The target was a transcription termination/antitermination NusG family protein from Mycoplasmopsis felis.

Target sequence: MNNFKWYMISTVRGKEKQVLESLNNRIVAENLTHDFDLNAIQDTGAFKMFLKYFLTAKENEKRLNGLDYTTSYINLYPGYIFVKMHMSDPAWFLIRNTQYVTGLVGSSGKGRNLLLLVL

Starting binder: MEIIEEIAQKLIEAPIKIEEQISDDMSEEEKRKKYRLIGKIIKLLEKLAKKLYELYEGGDFSEEGVDALVDETYEELEDLLEDDEEEEEEEEEE

The two are predicted to dock like this:
């Protein structure tokens, strides 16, 4: 039976995207994909960042004039990414030892998320 | 402790579901309202995590304290979602 739940991973602020990409690569490389719900988020697999997309006034003017434009984004929760997974010991260790990961939320120091792991 | 897990999963899943409602067809004002709601729910999750940590660190991690916090969190979530449901209430009244 699949027992996937959401967890929060704390990261170095500004490195959220790099952590997400690194974790996606590492779970494949270490043969741990079975612990992760790879279909949880259509675009990013098991991992989630909450991004707000918007157009600056300048880029919106380009759009209205039929010119090429670029979309901007803001991370709604800097310093964190989310993952839907089964928290096995190997997966925990993989996450905790990924560059720029600073912990799992709810931990009082050792990567335990008291809020989410108690769940 | 299942009540903590239950509310935490709701607080993560709710903004995901709201995000799925956002489309390129929506006006910028409609998108902004949805993103604002997402942001408020994410802040509520952070608040819950901080308060649970404070209960744990203070040595007062009790069933009563946890139950009160969970109830407060549910009430805040319901209030936030009520604002998003304003349009449906208008149709139901008449």
């Amino acid at each position: 039976m699949n027992n996937f739940k959401w967890y929060m991973i704390s990261t170095v602020r500004g490195k959220e995207k790099q952590v997400l990409e690194s974790l996606n690569n590492r779970i494949v490389a270490e043969n741990l994909t079975h612990d992760f719900d790879l279909n949880a988020i259509q675009d990013t697999g098991a991992f989630k960042m909450f991004l707000k997309y918007f157009l600056t006034a300048k880029e919106n003017e380009k759009r209205l004039n039929g010119l090429d434009y670029t979309t901007s984004y803001i991370n709604l929760y800097p310093g964190y990414i989310f993952v839907k997974m089964h928290m096995s010991d190997p997966a925990w260790f993989l996450i905790r030892n990924t560059q720029y990961v600073t912990g799992l939320v709810g931990s009082s120091g050792k990567g335990r998320n008291l809020l989410l792991l108690v769940l | 402790m299942e009540i903590i897990e239950e509310i935490a999963q709701k607080l993560i899943e709710a903004p995901i579901k709201i995000e799925e409602q956002i489309s390129d067809d929506m006006s910028e004002e409609e998108k902004r309202k949805k993103y604002r709601l997402i942001g408020k729910i994410i802040k509520l999750l952070e608040k819950l995590a901080k308060k649970l940590y404070e209960l744990y660190e203070g040595g007062d991690f009790s069933e009563e304290g946890v139950d009160a916090l969970v109830d407060e969190t549910y009430e805040e979530l319901e209030d936030l979602l009520e604002d998003d449901e304003e349009e449906e209430e208008e149709e139901e009244e008449e």

All structures and binding effects below were predicted by computation, not measured in experiments.

## Mutant 1

Changing binder Ile12 to Phe and Ile42 to Val greatly diminished predicted affinity versus the starting design, the first reference. In helix 1, Phe12 kept target Trp6 and Phe82 and added Tyr7 and Met8, while the shorter Val42 in helix 2 lost target Leu76. The binder shifted and its Glu13 left target Trp6, so the larger ring may have fitted poorly.

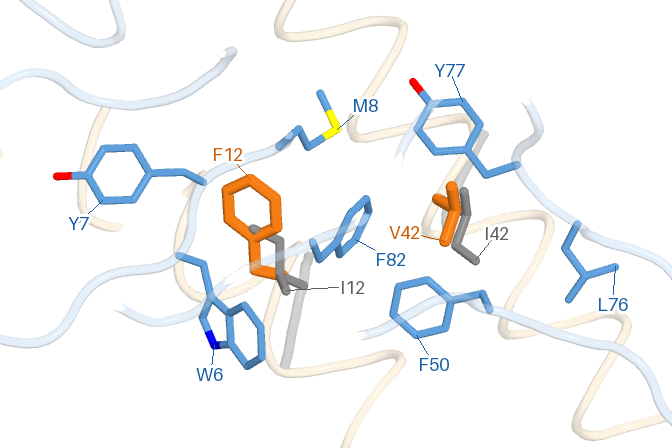
Ile12 to Phe and Ile42 to Val near target Trp6, Phe82 and Leu76, with old side chains gray, new ones orange and target residues blue. Throughout, dashed lines are the polar contacts of just the one model drawn; the text follows the consensus of the predictions, so the two can differ.

## Mutant 2

The outcome of Ile16 to Ala with Glu19 to Gln was a large predicted loss of binding. Ile16 had nestled against target Trp6, Ile41 and Phe50, and Glu19 had formed a salt bridge with target Lys48. With both that hydrophobic bulk and that charge removed, no reliable binding position emerged.

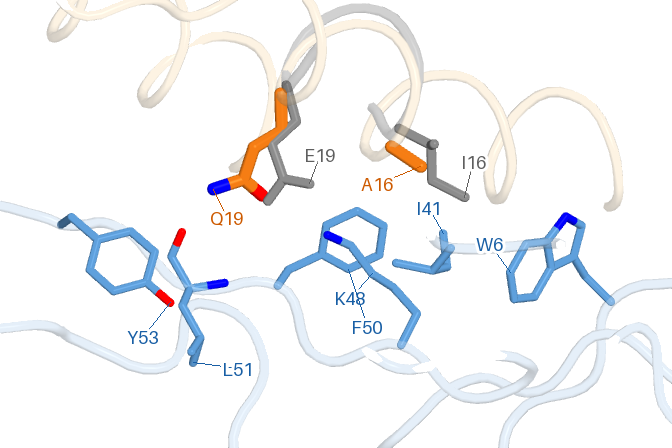
Ile16 to Ala and Glu19 to Gln, overlaid on the reference pose, near target Trp6, Phe50 and Lys48.

## Mutant 3

With Leu48 to Tyr and Leu52 to Ala, the binder was predicted to bind about as well as the reference. Both helix 2 leucines had been peripheral, with Leu52 just grazing target Leu115. Tyr48 reached target Val118 in a shifted pose, without clear benefit, and neither substitution was kept.

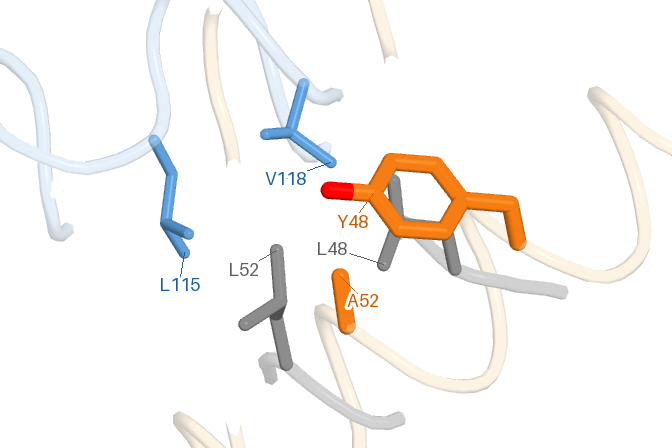
Leu48 to Tyr and Leu52 to Ala near target Leu115 and Val118.

## Mutant 4

Ala8 to Leu with Leu45 to Phe lowered predicted affinity. Ala8 had rested against target Leu115 and Leu119, whereas Leu8 found no stable partner. Position 45 traded target Phe82 for Met8 as the binder moved, suggesting that the added bulk displaced existing packing.

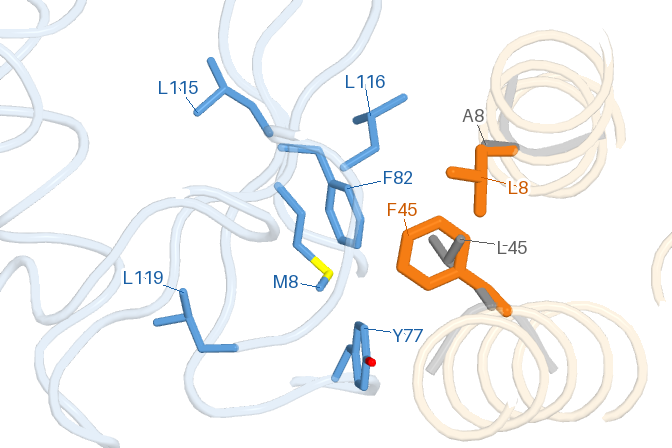
Leu45 to Phe and Ala8 to Leu near target Met8, Phe82, Leu115 and Leu119.

## Mutant 5

The result of Glu5 to Lys with Ile16 to Thr was a large predicted loss of binding. Glu5 had paired with target Lys5, so the swap invited charge repulsion, while Thr brought a hydroxyl to Ile16's hydrophobic site. Either could explain why the complex could not be modelled with confidence.

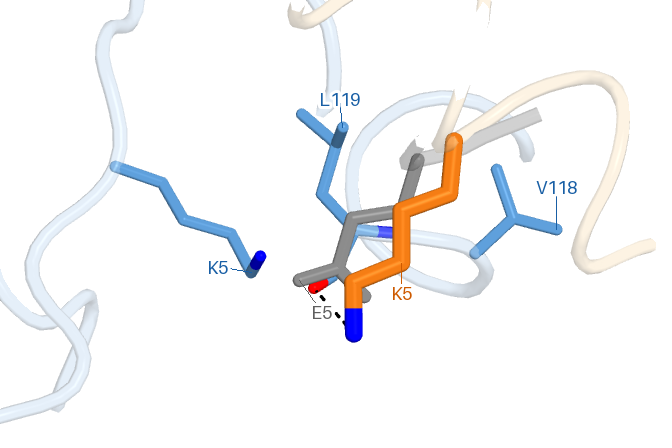
Glu5 to Lys near target Lys5, Val118 and Leu119.

## Mutant 6

Carrying Ile16 to Phe and Glu46 to Ile, this mutant was predicted to bind more weakly than the reference. Phe16 gained target Lys48 but lost Ile41, and Ile46 added target Met8 and Tyr80 to the existing Tyr77 contact. The pose shifted and binder Leu45 left target Phe82, a cost the new contacts apparently did not repay.

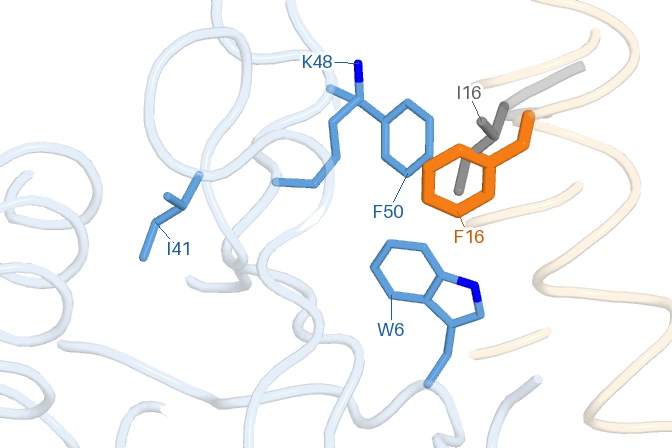
Ile16 to Phe near target Trp6, Ile41, Lys48 and Phe50.

## Mutant 7

Ala8 to Tyr with Glu19 to Asp improved predicted affinity, and this mutant became the reference. Tyr8 gave up alanine's contacts without making steady new ones, while Asp19 kept the salt bridge to target Lys48. Binder Ile16 now also touched target Lys48, and binder Ile38 reached target Phe50. The shorter acid may have allowed closer packing, but neither substitution was tested alone.

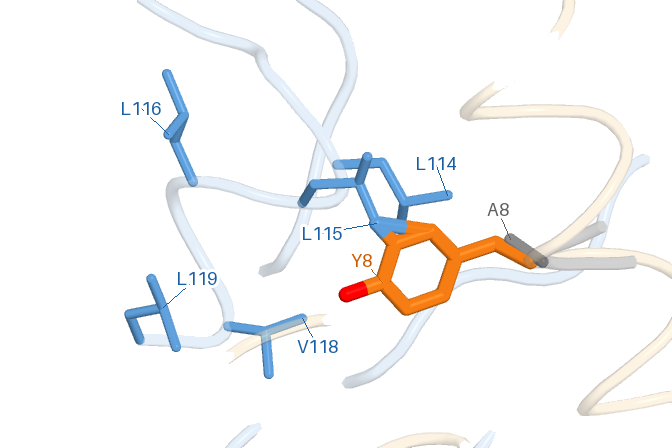
Ala8 to Tyr near target Leu115, Val118 and Leu119.

## Mutant 8

The outcome of Leu45 to Phe with Leu52 to Lys was a predicted loss of binding. Lys52 gained a contact with target Leu117. Phe45 kept target Met8 and reached Tyr77 and Val118, but again lost Phe82, which suggested that leucine fitted this spot better.

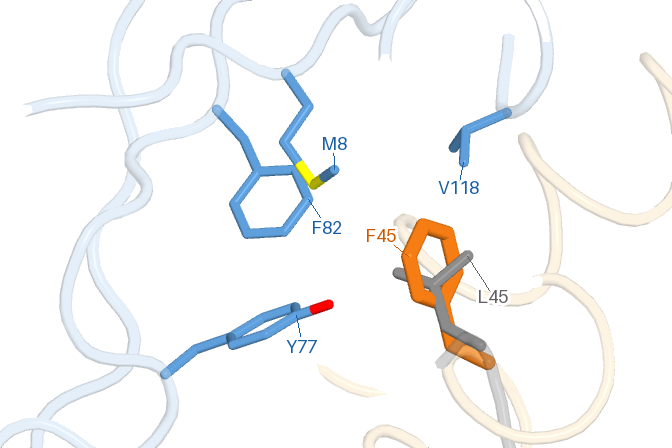
Leu45 to Phe near target Met8, Tyr77, Phe82 and Val118.

## Mutant 9

With Ile16 to Phe and Tyr35 to Phe, predicted binding was far weaker than for the reference. Phe16 exchanged target Ile41 for Phe82. Tyr35, in helix 2, had lain against target Lys52 and hydrogen-bonded to the backbone of target Tyr53. Phe35, lacking the hydroxyl, moved to target Leu76 and Tyr77, and binder Gln9 lost its packing on target Trp6 in the altered pose.

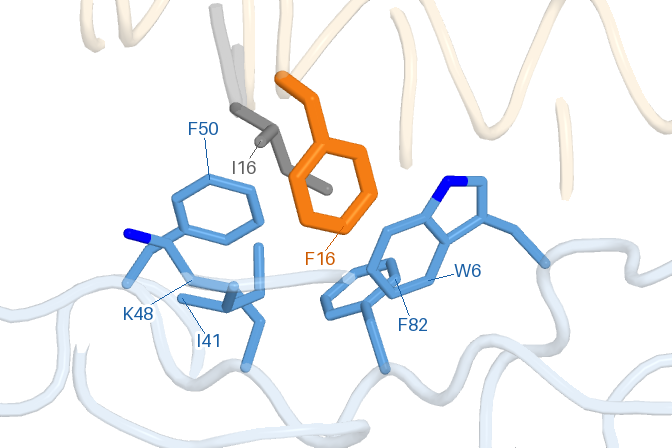
Ile16 to Phe near target Trp6, Ile41, Phe50 and Phe82.

## Mutant 10

Leu48 to Val with Leu52 to Glu reduced predicted affinity. Neither leucine had held the target steadily, and of the replacements only Glu52 brushed it, at Leu115. The local contacts did not explain the loss, although the binder shifted and its Ile16 left target Ile41.

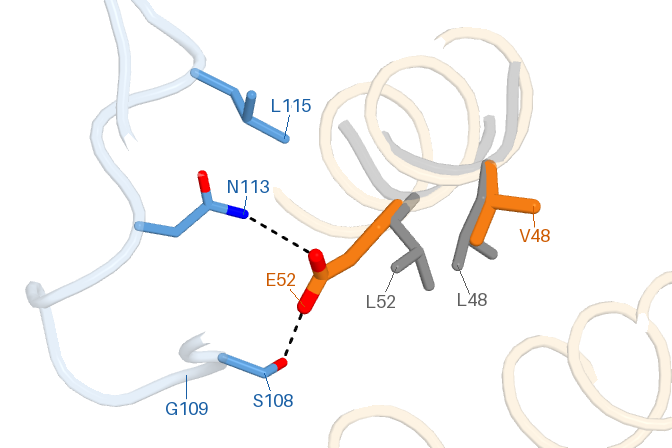
Leu52 to Glu and Leu48 to Val near target Asn113 and Leu115, with the old binder overlaid on the new pose.

## Mutant 11

The result of Ile16 to Val with Asp19 to Val was a large predicted loss of binding. Val16 offered less side chain to target Trp6, Ile41, Lys48 and Phe50, and Val19 could not form the salt bridge. As in mutant 2, trimming position 16 while neutralizing 19 left no dependable pose.

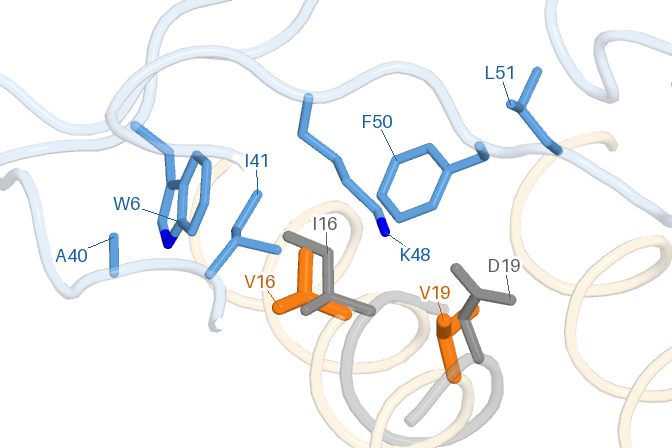
Ile16 to Val and Asp19 to Val near target Trp6, Ile41, Lys48 and Phe50.

## Mutant 12

Given Met1 to Ser and Glu5 to Met, the binder was predicted to bind more tightly, and it became the reference. The terminal residue went from grazing target Ser108 to grazing Leu119. Met5 gave up the salt bridge but lay along target Lys5, Tyr7 and Leu119, so nonpolar packing plausibly outweighed the ion pair, though Ser1 may have contributed.

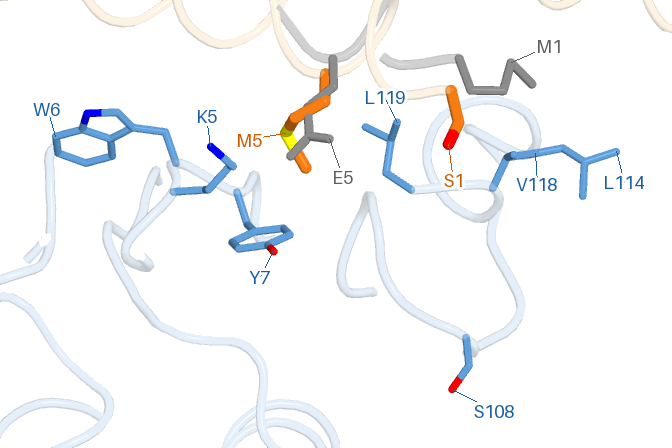
Glu5 to Met and Met1 to Ser near target Lys5, Tyr7, Ser108 and Leu119.

## Mutant 13

Ile12 to Leu with Glu46 to Gly sharply diminished predicted affinity. Leu12 still met target Trp6 and Phe82, but Gly46 all but lost target Tyr77. Elsewhere, binder Glu13 left target Trp6, and binder Ile16 left target Ile41 and Lys48. Altered branching at 12 or glycine's tendency to loosen a helix could have been responsible.

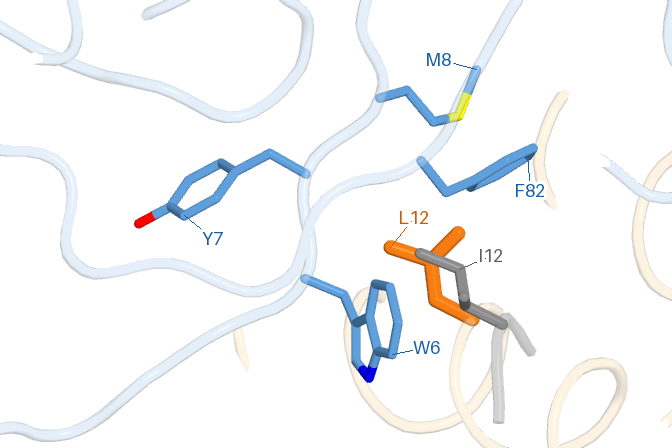
Ile12 to Leu near target Trp6 and Phe82.

## Mutant 14

The outcome of Ile4 to Asp with Ile16 to Met was a large predicted loss of binding. The charged Asp4 abandoned isoleucine's contact with target Leu119. Met16, like Phe in mutant 9, swapped target Ile41 for Phe82. The binder moved, and its Met5 lost target Tyr7 and Leu119.

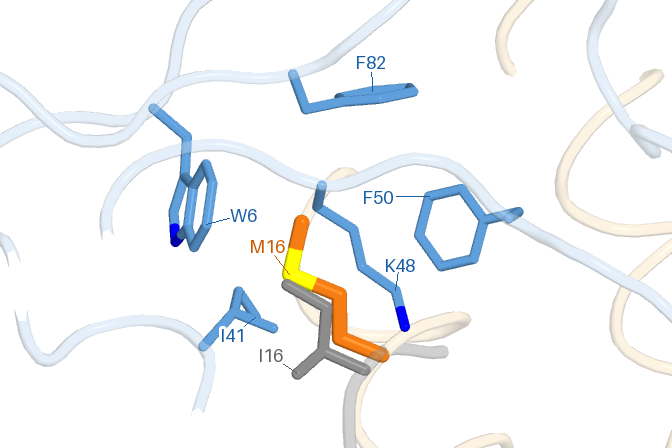
Ile16 to Met near target Trp6, Ile41, Phe50 and Phe82.

## Mutant 15

With Tyr35 to His and Phe61 to Tyr, predicted binding was weaker than for the reference. His35 kept target Lys52 and added Leu76 but lost the hydrogen bond to target Tyr53, perhaps for lack of reach. In a binder loop, the more polar Tyr61 no longer rested on target Leu115, and the pose shifted.

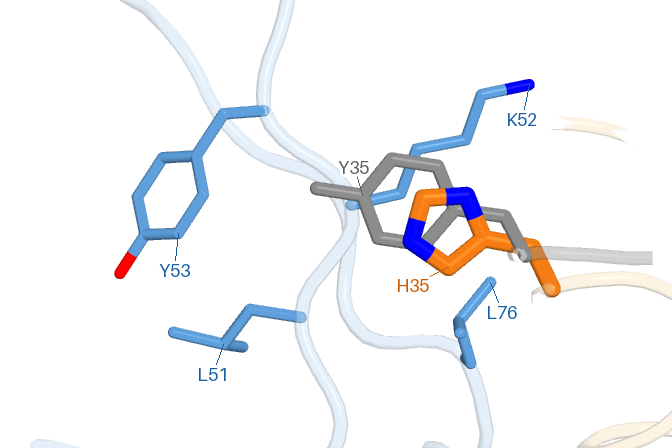
Tyr35 to His near target Lys52, Tyr53 and Leu76.

## Mutant 16

Glu46 to Asn with Ala49 to Thr raised predicted affinity, making this the new reference. Asn46 retained the packing against target Tyr77 and added a hydrogen bond to it. Position 49, previously without a steady partner, lightly touched target Met8. As the pose adjusted, binder Tyr8 also reached Met8, while binder Ile38 left target Phe50. The hydrogen bond was a plausible source of the gain, but was not isolated.

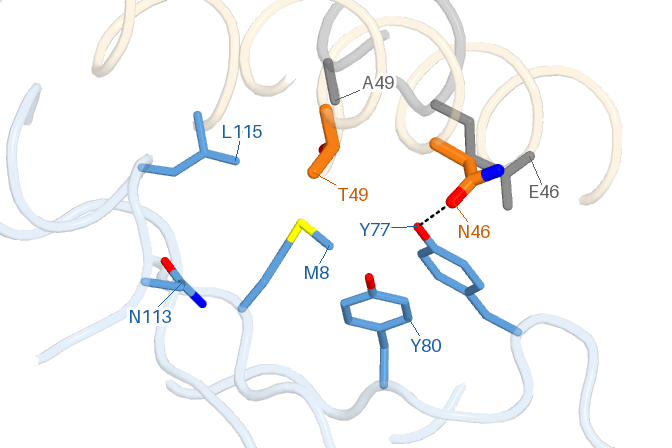
Glu46 to Asn and Ala49 to Thr near target Met8, Tyr77 and Tyr80.

## What the predictions favored

Mutant 16 was the best overall, with a confidently modelled interface and far better predicted binding than the start. It carried Met1 to Ser, Glu5 to Met, Ala8 to Tyr, Glu19 to Asp, Glu46 to Asn and Ala49 to Thr.

Final binder: SEIIMEIYQKLIEAPIKIDEQISDDMSEEEKRKKYRLIGKIIKLLNKLTKKLYELYEGGDFSEEGVDALVDETYEELEDLLEDDEEEEEEEEEE

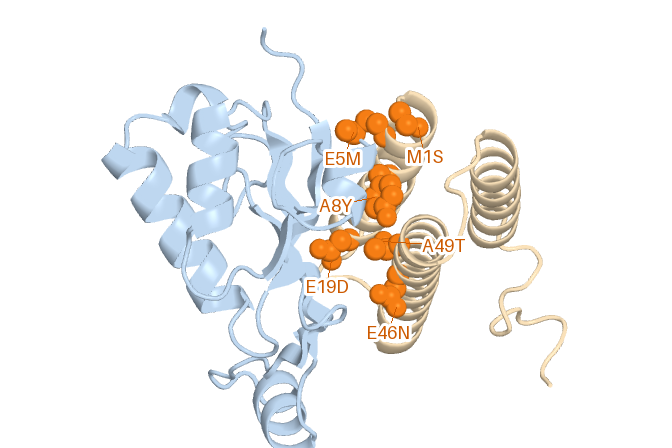
The final complex, with the target pale blue, the binder pale orange and side chains that differ from the start as orange spheres.

Substitutions always came in pairs, so preferences at single positions remained inferences. The predictions favored branched aliphatic side chains on the target's aromatic surface: binder Ile12 on Trp6 and Phe82, Ile16 on Trp6, Ile41 and Phe50, Ile42 on Phe50, Leu76 and Tyr77, and Leu45 on Met8, Tyr77 and Phe82. Every mutant that replaced Ile16 fared worse, whether with Ala, Thr, Val, Met or Phe.

Around that core, the models favored an acid at binder position 19 for target Lys48, Tyr35 for the backbone of target Tyr53, and Asn46 for target Tyr77. Binder Gln9, never varied, hydrogen-bonded to the backbone of target Trp6. Toward the binder's N terminus, nonpolar packing looked useful, with Ile4 on target Val118, Met5 on target Lys5 and Tyr7, and Tyr8 on target Met8.

The predictions argued against Phe at binder positions 12, 16 or 45, removing the charge at 19, replacing Tyr35, and introducing Asp4, Lys5 or Gly46. Extra contacts were repeatedly no help when established ones were lost along the way.